The target is a DUF1330 domain-containing protein from Bacteria.

Target sequence: MAAYLLARVEVTDWDRYKEYTKKTPGAIAKYGGKFIVRAGDMVTLEGPEETRRVVLIEFPSFEKAKEFYYSHEYQEAKKLRAGAATGQFLAIDGVD

Starting binder, an antibody Fv with chains VH and VL, each numbered sequentially from its first residue: VH: EVQLQQSGPELEKPGASVKISCMASGYNILEAYMNWVKQSNGKSLEWIGNINDFEDYLRYNQKFKDKATLTVDKSSSTAYMQLKSLTSEDSAVYYCARGGPGNRGSLFFPYWGQGTSVTVSS VL: DIVMTQSPATLSVTPGDRVSLSCRASQSIFFFLHWYQQKSHESPRLLIKYASESIIPSRFSGSGSGSDFTLSINSVEPEDVGVYYCQNSFTKTRTFGSGTKLEIK

Predicted complex (target, then binder):
């Protein structure tokens, strides 16, 4: 049913990254996504300390999460963060 | 290398307002939350709230929600706290503070400003 | 809000003593407890995070979990004079203890 996009992002140019984040809410909403974690308080409970900005977005389905990522809207926004951040982006299917 | 430099001492009359600044250097002010702490009588510490302008995040301790206003000016890398309707109970030292790596919301505070003394005359 | 109770309020010691400062939370905060030292005319300095994780290897060590916590100084030195605070971060409102003042006799 629901699926998730998990992003762990190291930002190196906050001004340019902000321009990217201005575009992403619209693209996320178009594919039925909503933020459920947006850089909230975090503690590393086990393993190497996570120091990156962590985001979790819920989508109606695994297909929608993938469609969002490869959409024209998101891919245009993604260009704005080129050279301003690096990270890991995962689409993860949820349980029923 | 992270440094927080606060504005100087304030002497004010009851009913006035004061605005304390905290200039951040050694990092981009958008990457971490800025917290404010009140120290009364040289001993009691109270967390006032925190702000991150990039995340549109602003939280107050309920005790201070009608007393303090937190803002950030990214262009000057400076956080501000305004205290309104001053009374003698607002006389204290006020600190800005932030968390370390992996602690953006500041569960604990390795970095502190030097403090700003506010004195409200009776 | 979680109330943090520190004891004793003042502790007078001789250099070289091993001392323990107590901090108790009004409910379990698991390990979300941090310790600070504040010397006269200075801002607080973080010593211990998450109950027992030392920021810098030192004579200070922290222990405890749940609602009862201890800061230990294995051999007090004159420069350790100051006030020691515990701080809760389990809840969104961060709360501090009232402090323990450490003095040299």
């Amino acid at each position: 049913m629901a699926a998730y996009l998990l992003a762990r992002v190291e930002v190196t140019d906050w001004d340019r990254y902000k321009e990217y984040t201005k575009k992403t809410p619209g693209a996320i909403a178009k594919y039925g996504g909503k933020f459920i974690v947006r850089a909230g308080d975090m503690v590393t409970l086990e393993g190497p300390e996570e120091t990156r900005r962590v985001v979790l977005i819920e989508f109606p389905s695994f297909e929608k999460a993938k469609e969002f990522y490869y959409s024209h809207e998101y891919q245009e926004a993604k260009k704005l963060r080129a050279g301003a951040a690096t990270g890991q982006f995962l689409a993860i299917d949820g349980v029923d | 290398e992270v440094q927080l430099q606060q504005s100087g001492p304030e002497l004010e009359k009851p009913g006035a307002s004061v605005k304390i600044s905290c200039m951040a250097s050694g990092y981009n002010i958008l990457e971490a939350y800025m917290n404010w702490v009140k120290q009364s009588n040289g001993k009691s510490l109270e967390w006032i709230g925190n702000i991150n302008d990039f995340e549109d995040y602003l939280r107050y301790n309920q005790k201070f929600k009608d007393k303090a206003t937190l803002t950030v000016d990214k262009s000057s890398s400076t956080a501000y706290m305004q205290l309104k309707s001053l009374t003698s109970e607002d006389s204290a030292v006020y600190y800005c503070a932030r968390g370390g790596p992996g602690n953006r919301g500041s569960l604990f505070f390795p970095y502190w400003g030097q403090g700003t003394s506010v004195t409200v005359s009776s | 809000d979680i109330v943090m109770t520190q004891s004793p309020a003042t502790l007078s010691v001789t250099p070289g003593d091993r001392v323990s400062l107590s901090c108790r939370a009004s409910q379990s905060i698991f390990f979300f407890l941090h310790w600070y030292q504040q010397k006269s005319h200075e801002s607080p300095r973080l010593l211990i995070k998450y109950a027992s994780e030392s920021i810098i290897p030192s004579r200070f060590s922290g222990s405890g979990s749940g609602s009862d916590f201890t800061l230990s100084i294995n051999s007090v030195e004159p420069e350790d004079v100051g006030v020691y605070y515990c701080q809760n971060s389990f809840t969104k409102t961060r709360t501090f203890g009232s402090g323990t003042k450490l003095e040299i006799k």

Every structure, contact and change in binding described here is computed; none of it has been measured.

Q: Take the starting design as the template, the name used here for the best design so far. Phe54, in CDR-H2 of VH, lies against the target's Trp14, Tyr17, Lys18, Thr21 and Arg53. Arg94, in CDR-L3 of VL, forms a salt bridge with the target's Asp41. What would you expect if arginine in place of Phe54 and histidine in place of VL Arg94 were applied together and tested against the target?

A: Expect much weaker binding, according to the prediction. The model finds no reliable placement for this variant, so its new contacts can't be read. One plausible factor is charge, since Arg54 would arrive near the target's own Lys18 and Arg53, but the pair doesn't show which replacement matters more. The template is unchanged.

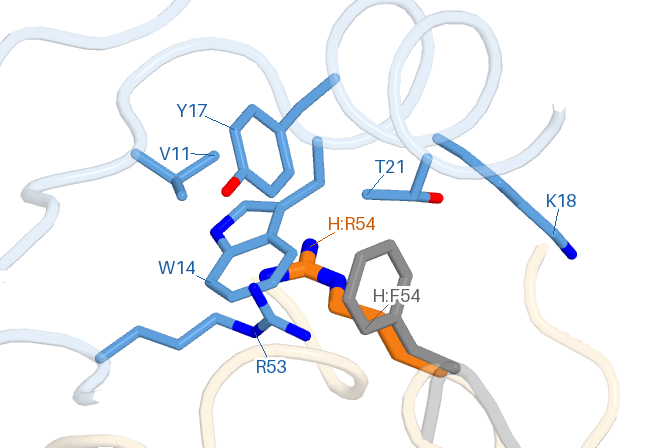
VH arginine in place of Phe54, laid onto the template's pose near target Val11, Trp14, Tyr17, Lys18, Thr21 and Arg53, with the old side chain gray, the new one orange and the target's residues blue. The close-ups each come from a single predicted structure, whose polar contacts are dashed; the text counts only contacts that most of the models share.

Q: Phe54 of VH is again replaced, now by tyrosine, and lysine takes the place of Ser106 in CDR-H3, which only comes near the target's Asp41. If this variant were made, would it lose its grip on the target?

A: Yes, its predicted grip loosens greatly. Once more the complex can't be placed with confidence. Tyrosine is aromatic like phenylalanine but more polar, and lysine adds a positive charge; neither fact settles the cause, and the contacts can't help. The template stays as it is.

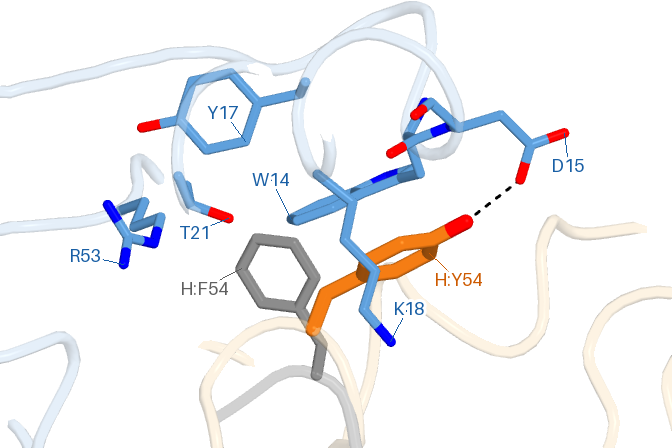
VH tyrosine in place of Phe54, near target Trp14, Asp15, Tyr17, Lys18, Thr21 and Arg53.

Q: Now a single replacement, glutamate in place of VH Phe54, the aromatic residue resting on Trp14, Tyr17, Lys18, Thr21 and Arg53. Does this variant still hold onto the target as well as before?

A: Yes, about as well, by prediction. The binder shifts its position, and Glu54 forms a salt bridge with the target's Arg38. Meanwhile the neighboring Glu55 gives up its own bridge to Arg38 and its contact with Ala39, and Glu31 loses a hydrogen bond to Trp14. Leu30 gains contact with Lys18. The new charge pairing probably offsets the lost hydrophobic contact. The template keeps Phe54.

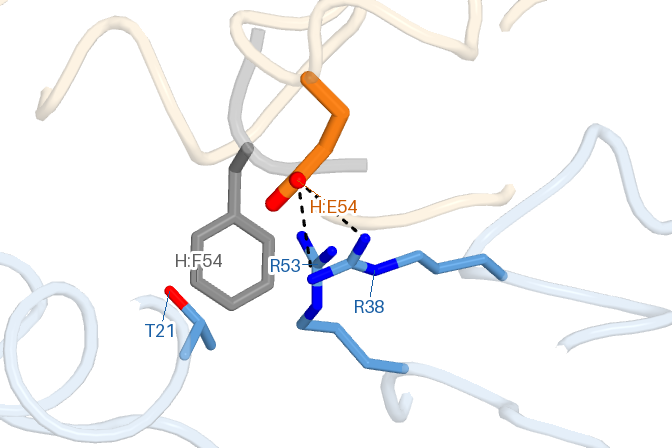
VH glutamate in place of Phe54, with the old binder laid onto the new pose, near target Thr21, Arg38 and Arg53.

Q: Glu55, in CDR-H2 of VH, bridges the target's Arg38 and Arg53 and touches Ala39. Leu107, in CDR-H3, rests on Asp41. If aspartate in place of Glu55 and proline in place of Leu107 were the only differences from the template, would binding remain the same?

A: Yes, it is predicted to remain about the same. Asp55 keeps both salt bridges, as its matching negative charge would suggest, while Pro107 makes no steady contact. The pose moves, and Asn103 of VH gains contact with Arg53 and a backbone-to-backbone hydrogen bond with Thr51. Neither replacement is carried forward.

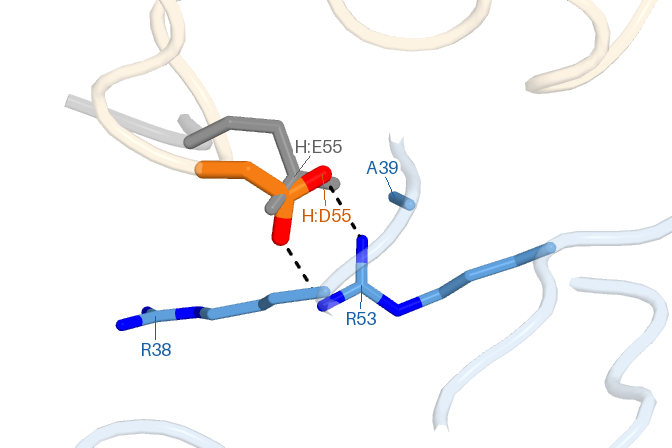
VH aspartate in place of Glu55, near target Arg38, Ala39 and Arg53.

Q: Gly105 and Ser106, neighbors in CDR-H3 of VH, both come near the target's Asp41 without gripping it. Tell me whether asparagine in place of Gly105, together with valine in place of Ser106, affects how the binder binds the target.

A: It doesn't appear to; predicted binding is about the same. Asn105 lies near Ala39, Gly40, Asp41 and Met42 but only loosely, and Val106 has no steady contact. Leu107 picks up Val43, and Arg104 moves away from the like-charged Arg53. Since the original side chains offered little contact, little was probably at stake. The template stands.

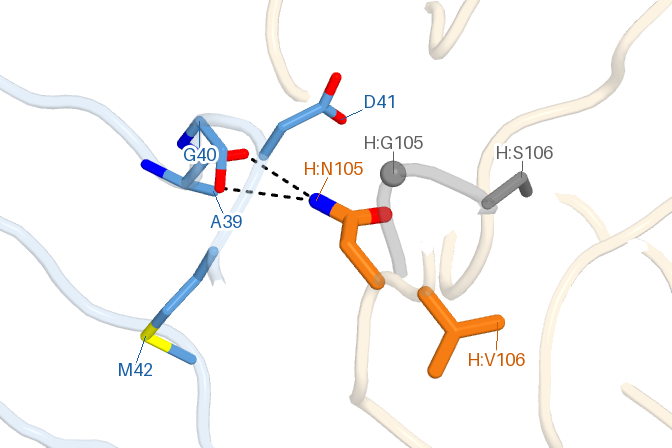
VH asparagine in place of Gly105 and valine in place of Ser106, with the old binder laid onto the new pose, near target Ala39, Gly40, Asp41 and Met42.

Q: Pro101, in CDR-H3 of VH, skims the target's Glu49 and Thr51. Arg104, in the same loop, lies against Arg53, a residue of like charge. Does glutamine in place of Pro101 with tryptophan in place of Arg104 render the binder less effective at binding the target?

A: No; it is predicted to be about equally effective. Gln101 touches Thr51. Trp104 covers Arg52 and Arg53, and its side chain hydrogen-bonds to the backbone of Arg52. That looks like a richer set of contacts, yet the prediction shows no benefit, and the contacts don't say why. The template is kept.

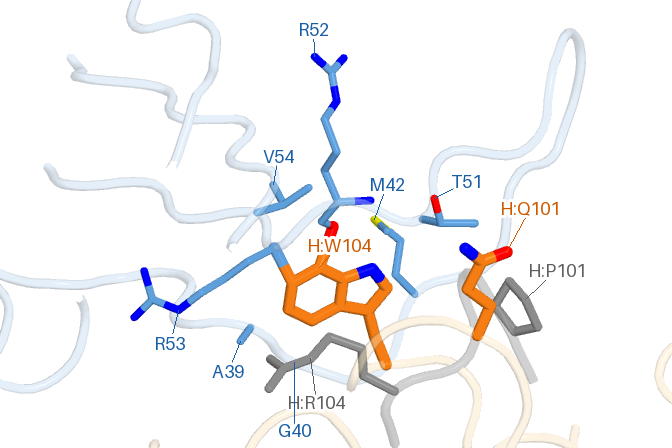
VH tryptophan in place of Arg104 and glutamine in place of Pro101, near target Ala39, Gly40, Met42, Thr51, Arg52, Arg53 and Val54.

Q: Glu31, in CDR-H1 of VH, touches the target's Trp14 and hydrogen-bonds to it, while Arg94 of VL bridges Asp41. What would you expect if methionine in place of Glu31 and proline in place of VL Arg94 were applied to the binder and then tested against the target?

A: Expect weaker binding, the prediction says. No dependable pose emerges, so the new contacts are unknown. Both replacements remove a charged side chain that had a polar partner, which may explain the loss, though their shares can't be separated. The template remains.

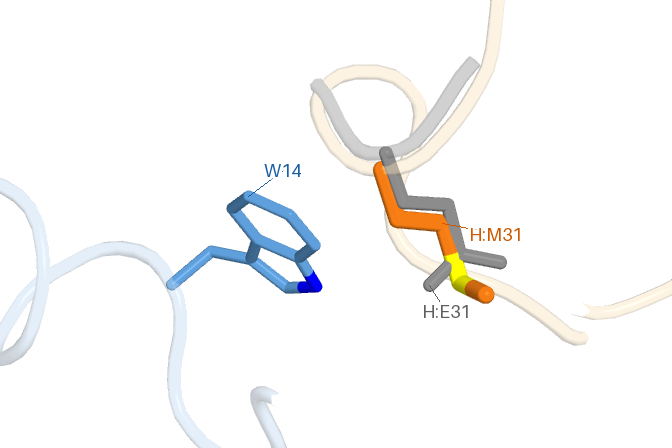
VH methionine in place of Glu31, near target Trp14.

Q: Gly102, in CDR-H3 of VH, passes close to the target's Met42, Glu49, Glu50 and Thr51. If the variant with tyrosine in place of Gly102 were made, would it lose its grip on the target?

A: No, its predicted grip stays about the same. Tyr102 settles against Glu49, but this large aromatic side chain gains nothing else. A single added contact with a charged residue may simply be worth little here. Gly102 stays in the template.

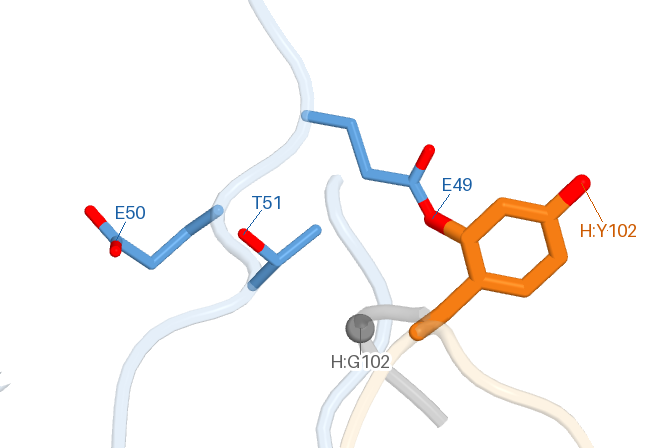
VH tyrosine in place of Gly102, near target Glu49, Glu50 and Thr51.

Q: Arginine replaces VH Pro101, which skims Glu49 and Thr51, and glutamate replaces Phe31 in CDR-L1 of VL, which is only near the target's Leu45. Does this variant still hold onto the target as well as before?

A: Yes, about as well, by prediction. Arg101 forms a salt bridge with Glu10 and a hydrogen bond to Thr51, whereas VL Glu31 has no steady contact. Elsewhere, Arg104 of VH reaches Met42, and Lys74, in the VH framework, moves against the target's Lys18. That meeting of like charges may offset part of the gain. Neither replacement is adopted.

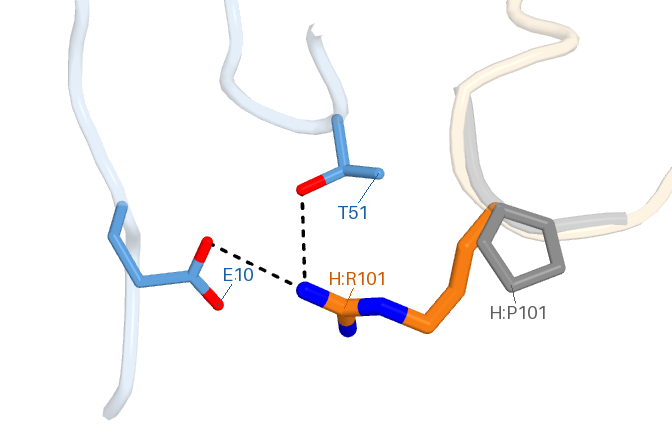
VH arginine in place of Pro101, near target Glu10 and Thr51.

Q: Tyr50, in CDR-L2 of VL, rests on the target's Val43. If serine in place of Tyr50 were the only difference from the template, would binding remain the same?

A: Yes, it is predicted to remain about the same. The small Ser50 no longer reaches the target, so the contact with Val43 seems to contribute little. The template keeps Tyr50.

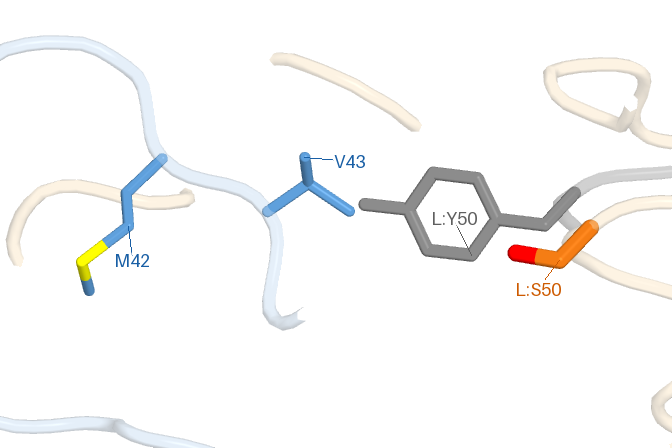
VL serine in place of Tyr50, near target Met42 and Val43.

Q: Ser106 of VH, near Asp41, comes up again, this time alone. Tell me whether asparagine in its place affects how the binder binds the target.

A: It doesn't appear to; predicted binding is about the same. Asn106 does hydrogen-bond to Asp41, but Lys74 of VH loses its salt bridge with Asp15 and ends up beside the like-charged Lys18. The gain and the loss may cancel. Ser106 stays.

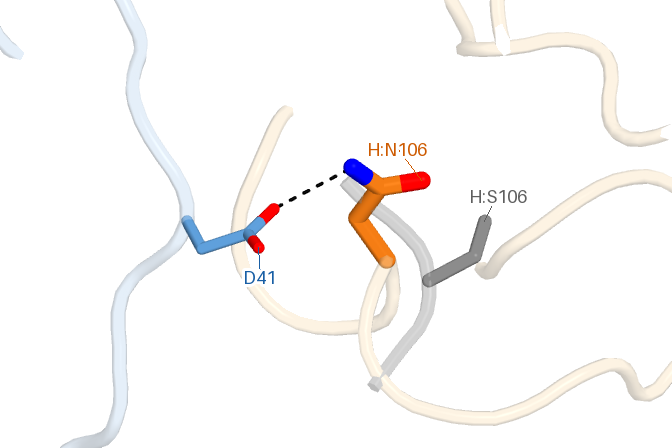
VH asparagine in place of Ser106, near target Asp41.

Q: Back to VH Phe54, on Trp14, Tyr17, Lys18, Thr21 and Arg53. Does leucine in its place render the binder less effective at binding the target?

A: No, it is predicted to be more effective. Leu54 keeps Trp14, Tyr17, Lys18 and Thr21, giving up only Arg53. Nearby in CDR-H1, Asn28 gains a hydrogen bond to Asp15 and Leu30 gains contact with Lys18. A smaller side chain that is still hydrophobic probably suits this patch. Leu54 joins the template.

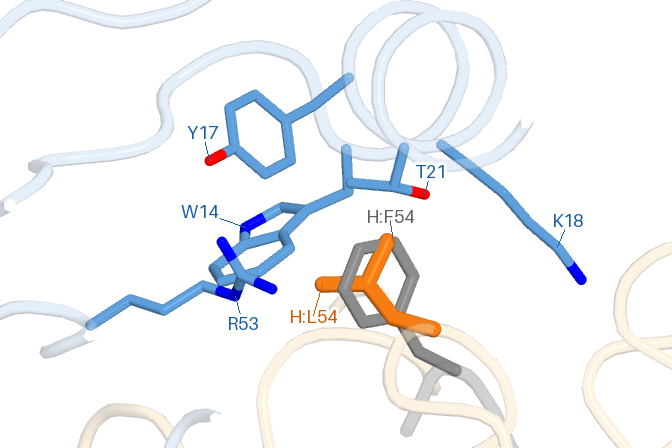
VH leucine in place of Phe54, near target Trp14, Tyr17, Lys18, Thr21 and Arg53.

Q: In the updated template, Leu54 of VH covers Trp14, Tyr17, Lys18 and Thr21, and Arg104 only comes near Asp41. What would you expect if isoleucine in place of Leu54 and threonine in place of Arg104 were applied and tested against the target?

A: Expect weaker binding, as predicted. Ile54 touches the same four residues, and Thr104 contacts Met42 and hydrogen-bonds to Glu49. However, the backbone of Ser106 loses its hydrogen bond to Asp41. That loss may contribute, but the contacts don't fully explain the result or divide it between the two replacements. Leu54 and Arg104 stay.

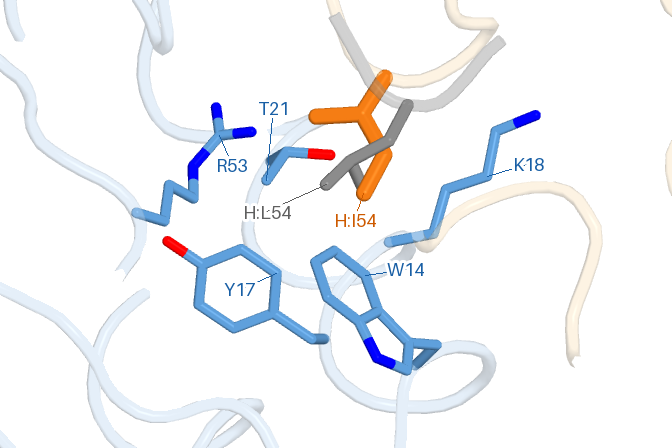
VH isoleucine in place of Leu54, near target Trp14, Tyr17, Lys18, Thr21 and Arg53.

Q: Pro101 of VH now passes near Thr51 only, and Phe30, in CDR-L1 of VL, has no steady contact with the target. If the variant with glycine in place of Pro101 and tyrosine in place of VL Phe30 were made, would it lose its grip on the target?

A: No, its predicted grip tightens. Gly101 itself merely nears Met42, and VL Tyr30 still touches nothing steadily. The gains are next door in CDR-H3: Gly102 forms a backbone-to-backbone hydrogen bond with Met42, and the side chain of Asn103 hydrogen-bonds to the backbone of Gly40. The lack of a side chain at 101 may let the loop settle closer, though the two replacements were never separated. Both enter the template.

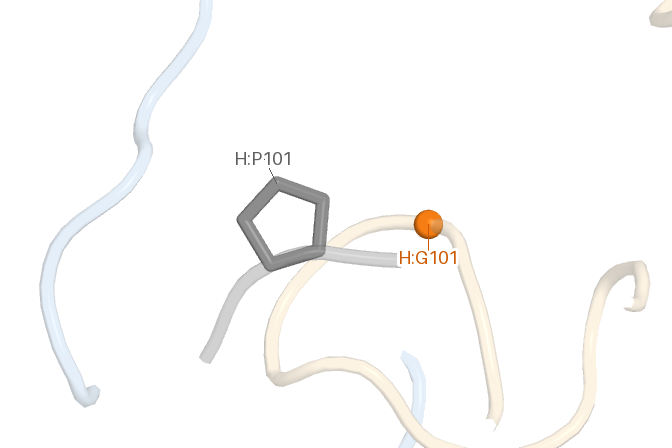
VH glycine in place of Pro101, with the old binder laid onto the new pose and no target residue close enough to be drawn.

Q: Glu55 of VH still bridges Arg38 and Arg53 and touches Ala39. With threonine in its place, does the variant still hold onto the target as well as before?

A: No, it is predicted to hold on far less well. The model can't settle on a pose, so no new contacts can be described. Threonine has no charge to offer the two arginines, which is the likely reason. Glu55 stays.

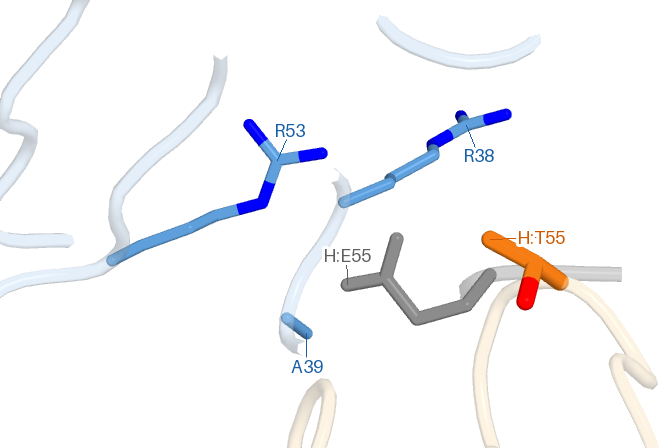
VH threonine in place of Glu55, near target Arg38, Ala39 and Arg53.

Q: The side chain of Tyr33, in CDR-H1 of VH, hydrogen-bonds to the backbone of Ala39, and Tyr57, in CDR-H2, rests on Arg38. If alanine in place of Tyr33 and glycine in place of Tyr57 were the only differences from the template, would binding remain the same?

A: No, it is predicted to decrease. Neither new residue makes steady contact. Glu55 gains contact with Arg53 and Asn103 with Met42, but that evidently doesn't compensate. Losing two large side chains and a hydrogen bond is the probable cause, with the shares unknown. Both tyrosines stay.

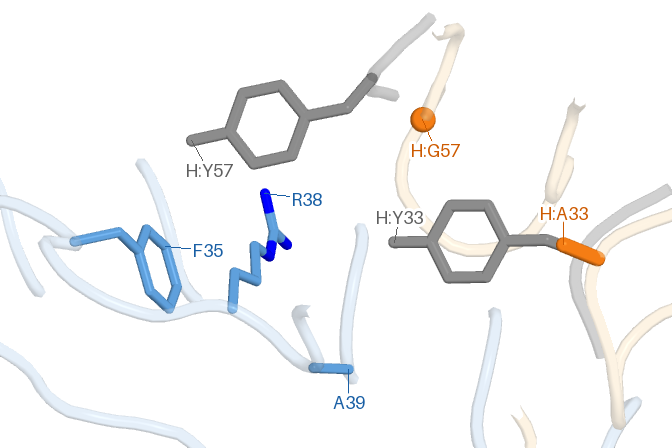
VH alanine in place of Tyr33 and glycine in place of Tyr57, near target Phe35, Arg38 and Ala39.

Q: Aspartate replaces VH Glu55, the partner of Arg38 and Arg53 that also touches Ala39, and isoleucine replaces VH Tyr57, which rests on Arg38. Tell me whether this pair affects how the binder binds the target.

A: It seems to: predicted binding improves. Asp55 keeps both salt bridges, and Ile57 still covers Arg38. In addition, the backbone of Leu54 hydrogen-bonds to Thr21, and Asp56 forms a salt bridge with Lys18. Retained charge at 55 and retained bulk at 57 probably preserve the old contacts while the new ones add to them; the pair can't be split. Both join the template.

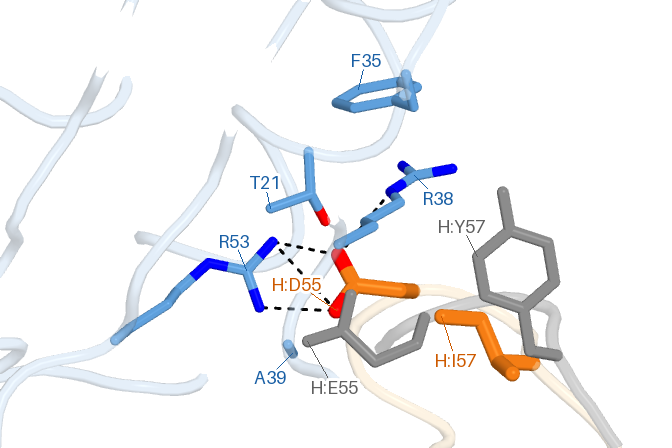
VH aspartate in place of Glu55 and isoleucine in place of Tyr57, near target Thr21, Phe35, Arg38, Ala39 and Arg53.

The overall best is this last template, with Leu54, Asp55, Ile57 and Gly101 in VH and Tyr30 in VL. It is predicted to bind far better than the starting design.

Final binder, VH and VL: VH: EVQLQQSGPELEKPGASVKISCMASGYNILEAYMNWVKQSNGKSLEWIGNINDLDDILRYNQKFKDKATLTVDKSSSTAYMQLKSLTSEDSAVYYCARGGGGNRGSLFFPYWGQGTSVTVSS VL: DIVMTQSPATLSVTPGDRVSLSCRASQSIYFFLHWYQQKSHESPRLLIKYASESIIPSRFSGSGSGSDFTLSINSVEPEDVGVYYCQNSFTKTRTFGSGTKLEIK

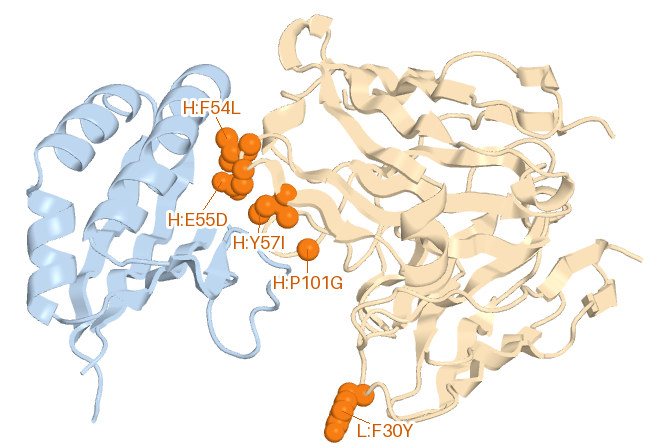
The whole final complex, with the target pale blue, the binder pale orange and the side chains that differ from the start shown as orange spheres.

Q: What, then, does this target want from a binder?

A: The predictions favor a VH-led interface. Position 54 wants a compact hydrophobic side chain against Trp14, Tyr17, Lys18 and Thr21. Leucine does best there; glutamate is tolerated, while arginine, tyrosine and isoleucine all appear in weaker variants, each alongside a second replacement. Position 55 wants a negative charge for Arg38 and Arg53: aspartate serves, but uncharged threonine is strongly disfavored. Position 57 seems to need bulk over Arg38, not necessarily aromatic, and Tyr33 looks worth keeping for its bond to the backbone of Ala39, though it was only tested alongside position 57.

In CDR-H3, glycine at 101 comes with useful hydrogen bonds from Gly102 and Asn103, but that evidence is shared with VL Tyr30. Larger side chains at 101 or 102 bring contacts without predicted gain. Position 106 accepts serine, asparagine or valine, while lysine is doubtful. On VL, Arg94 is best left to pair with Asp41, since both variants lacking it are predicted to be weaker, though never by that change alone. Tyr50 seems dispensable. Above all, avoid removing the negative charge that faces Arg38 and Arg53, and be wary of placing positive charge near Lys18 and Arg53.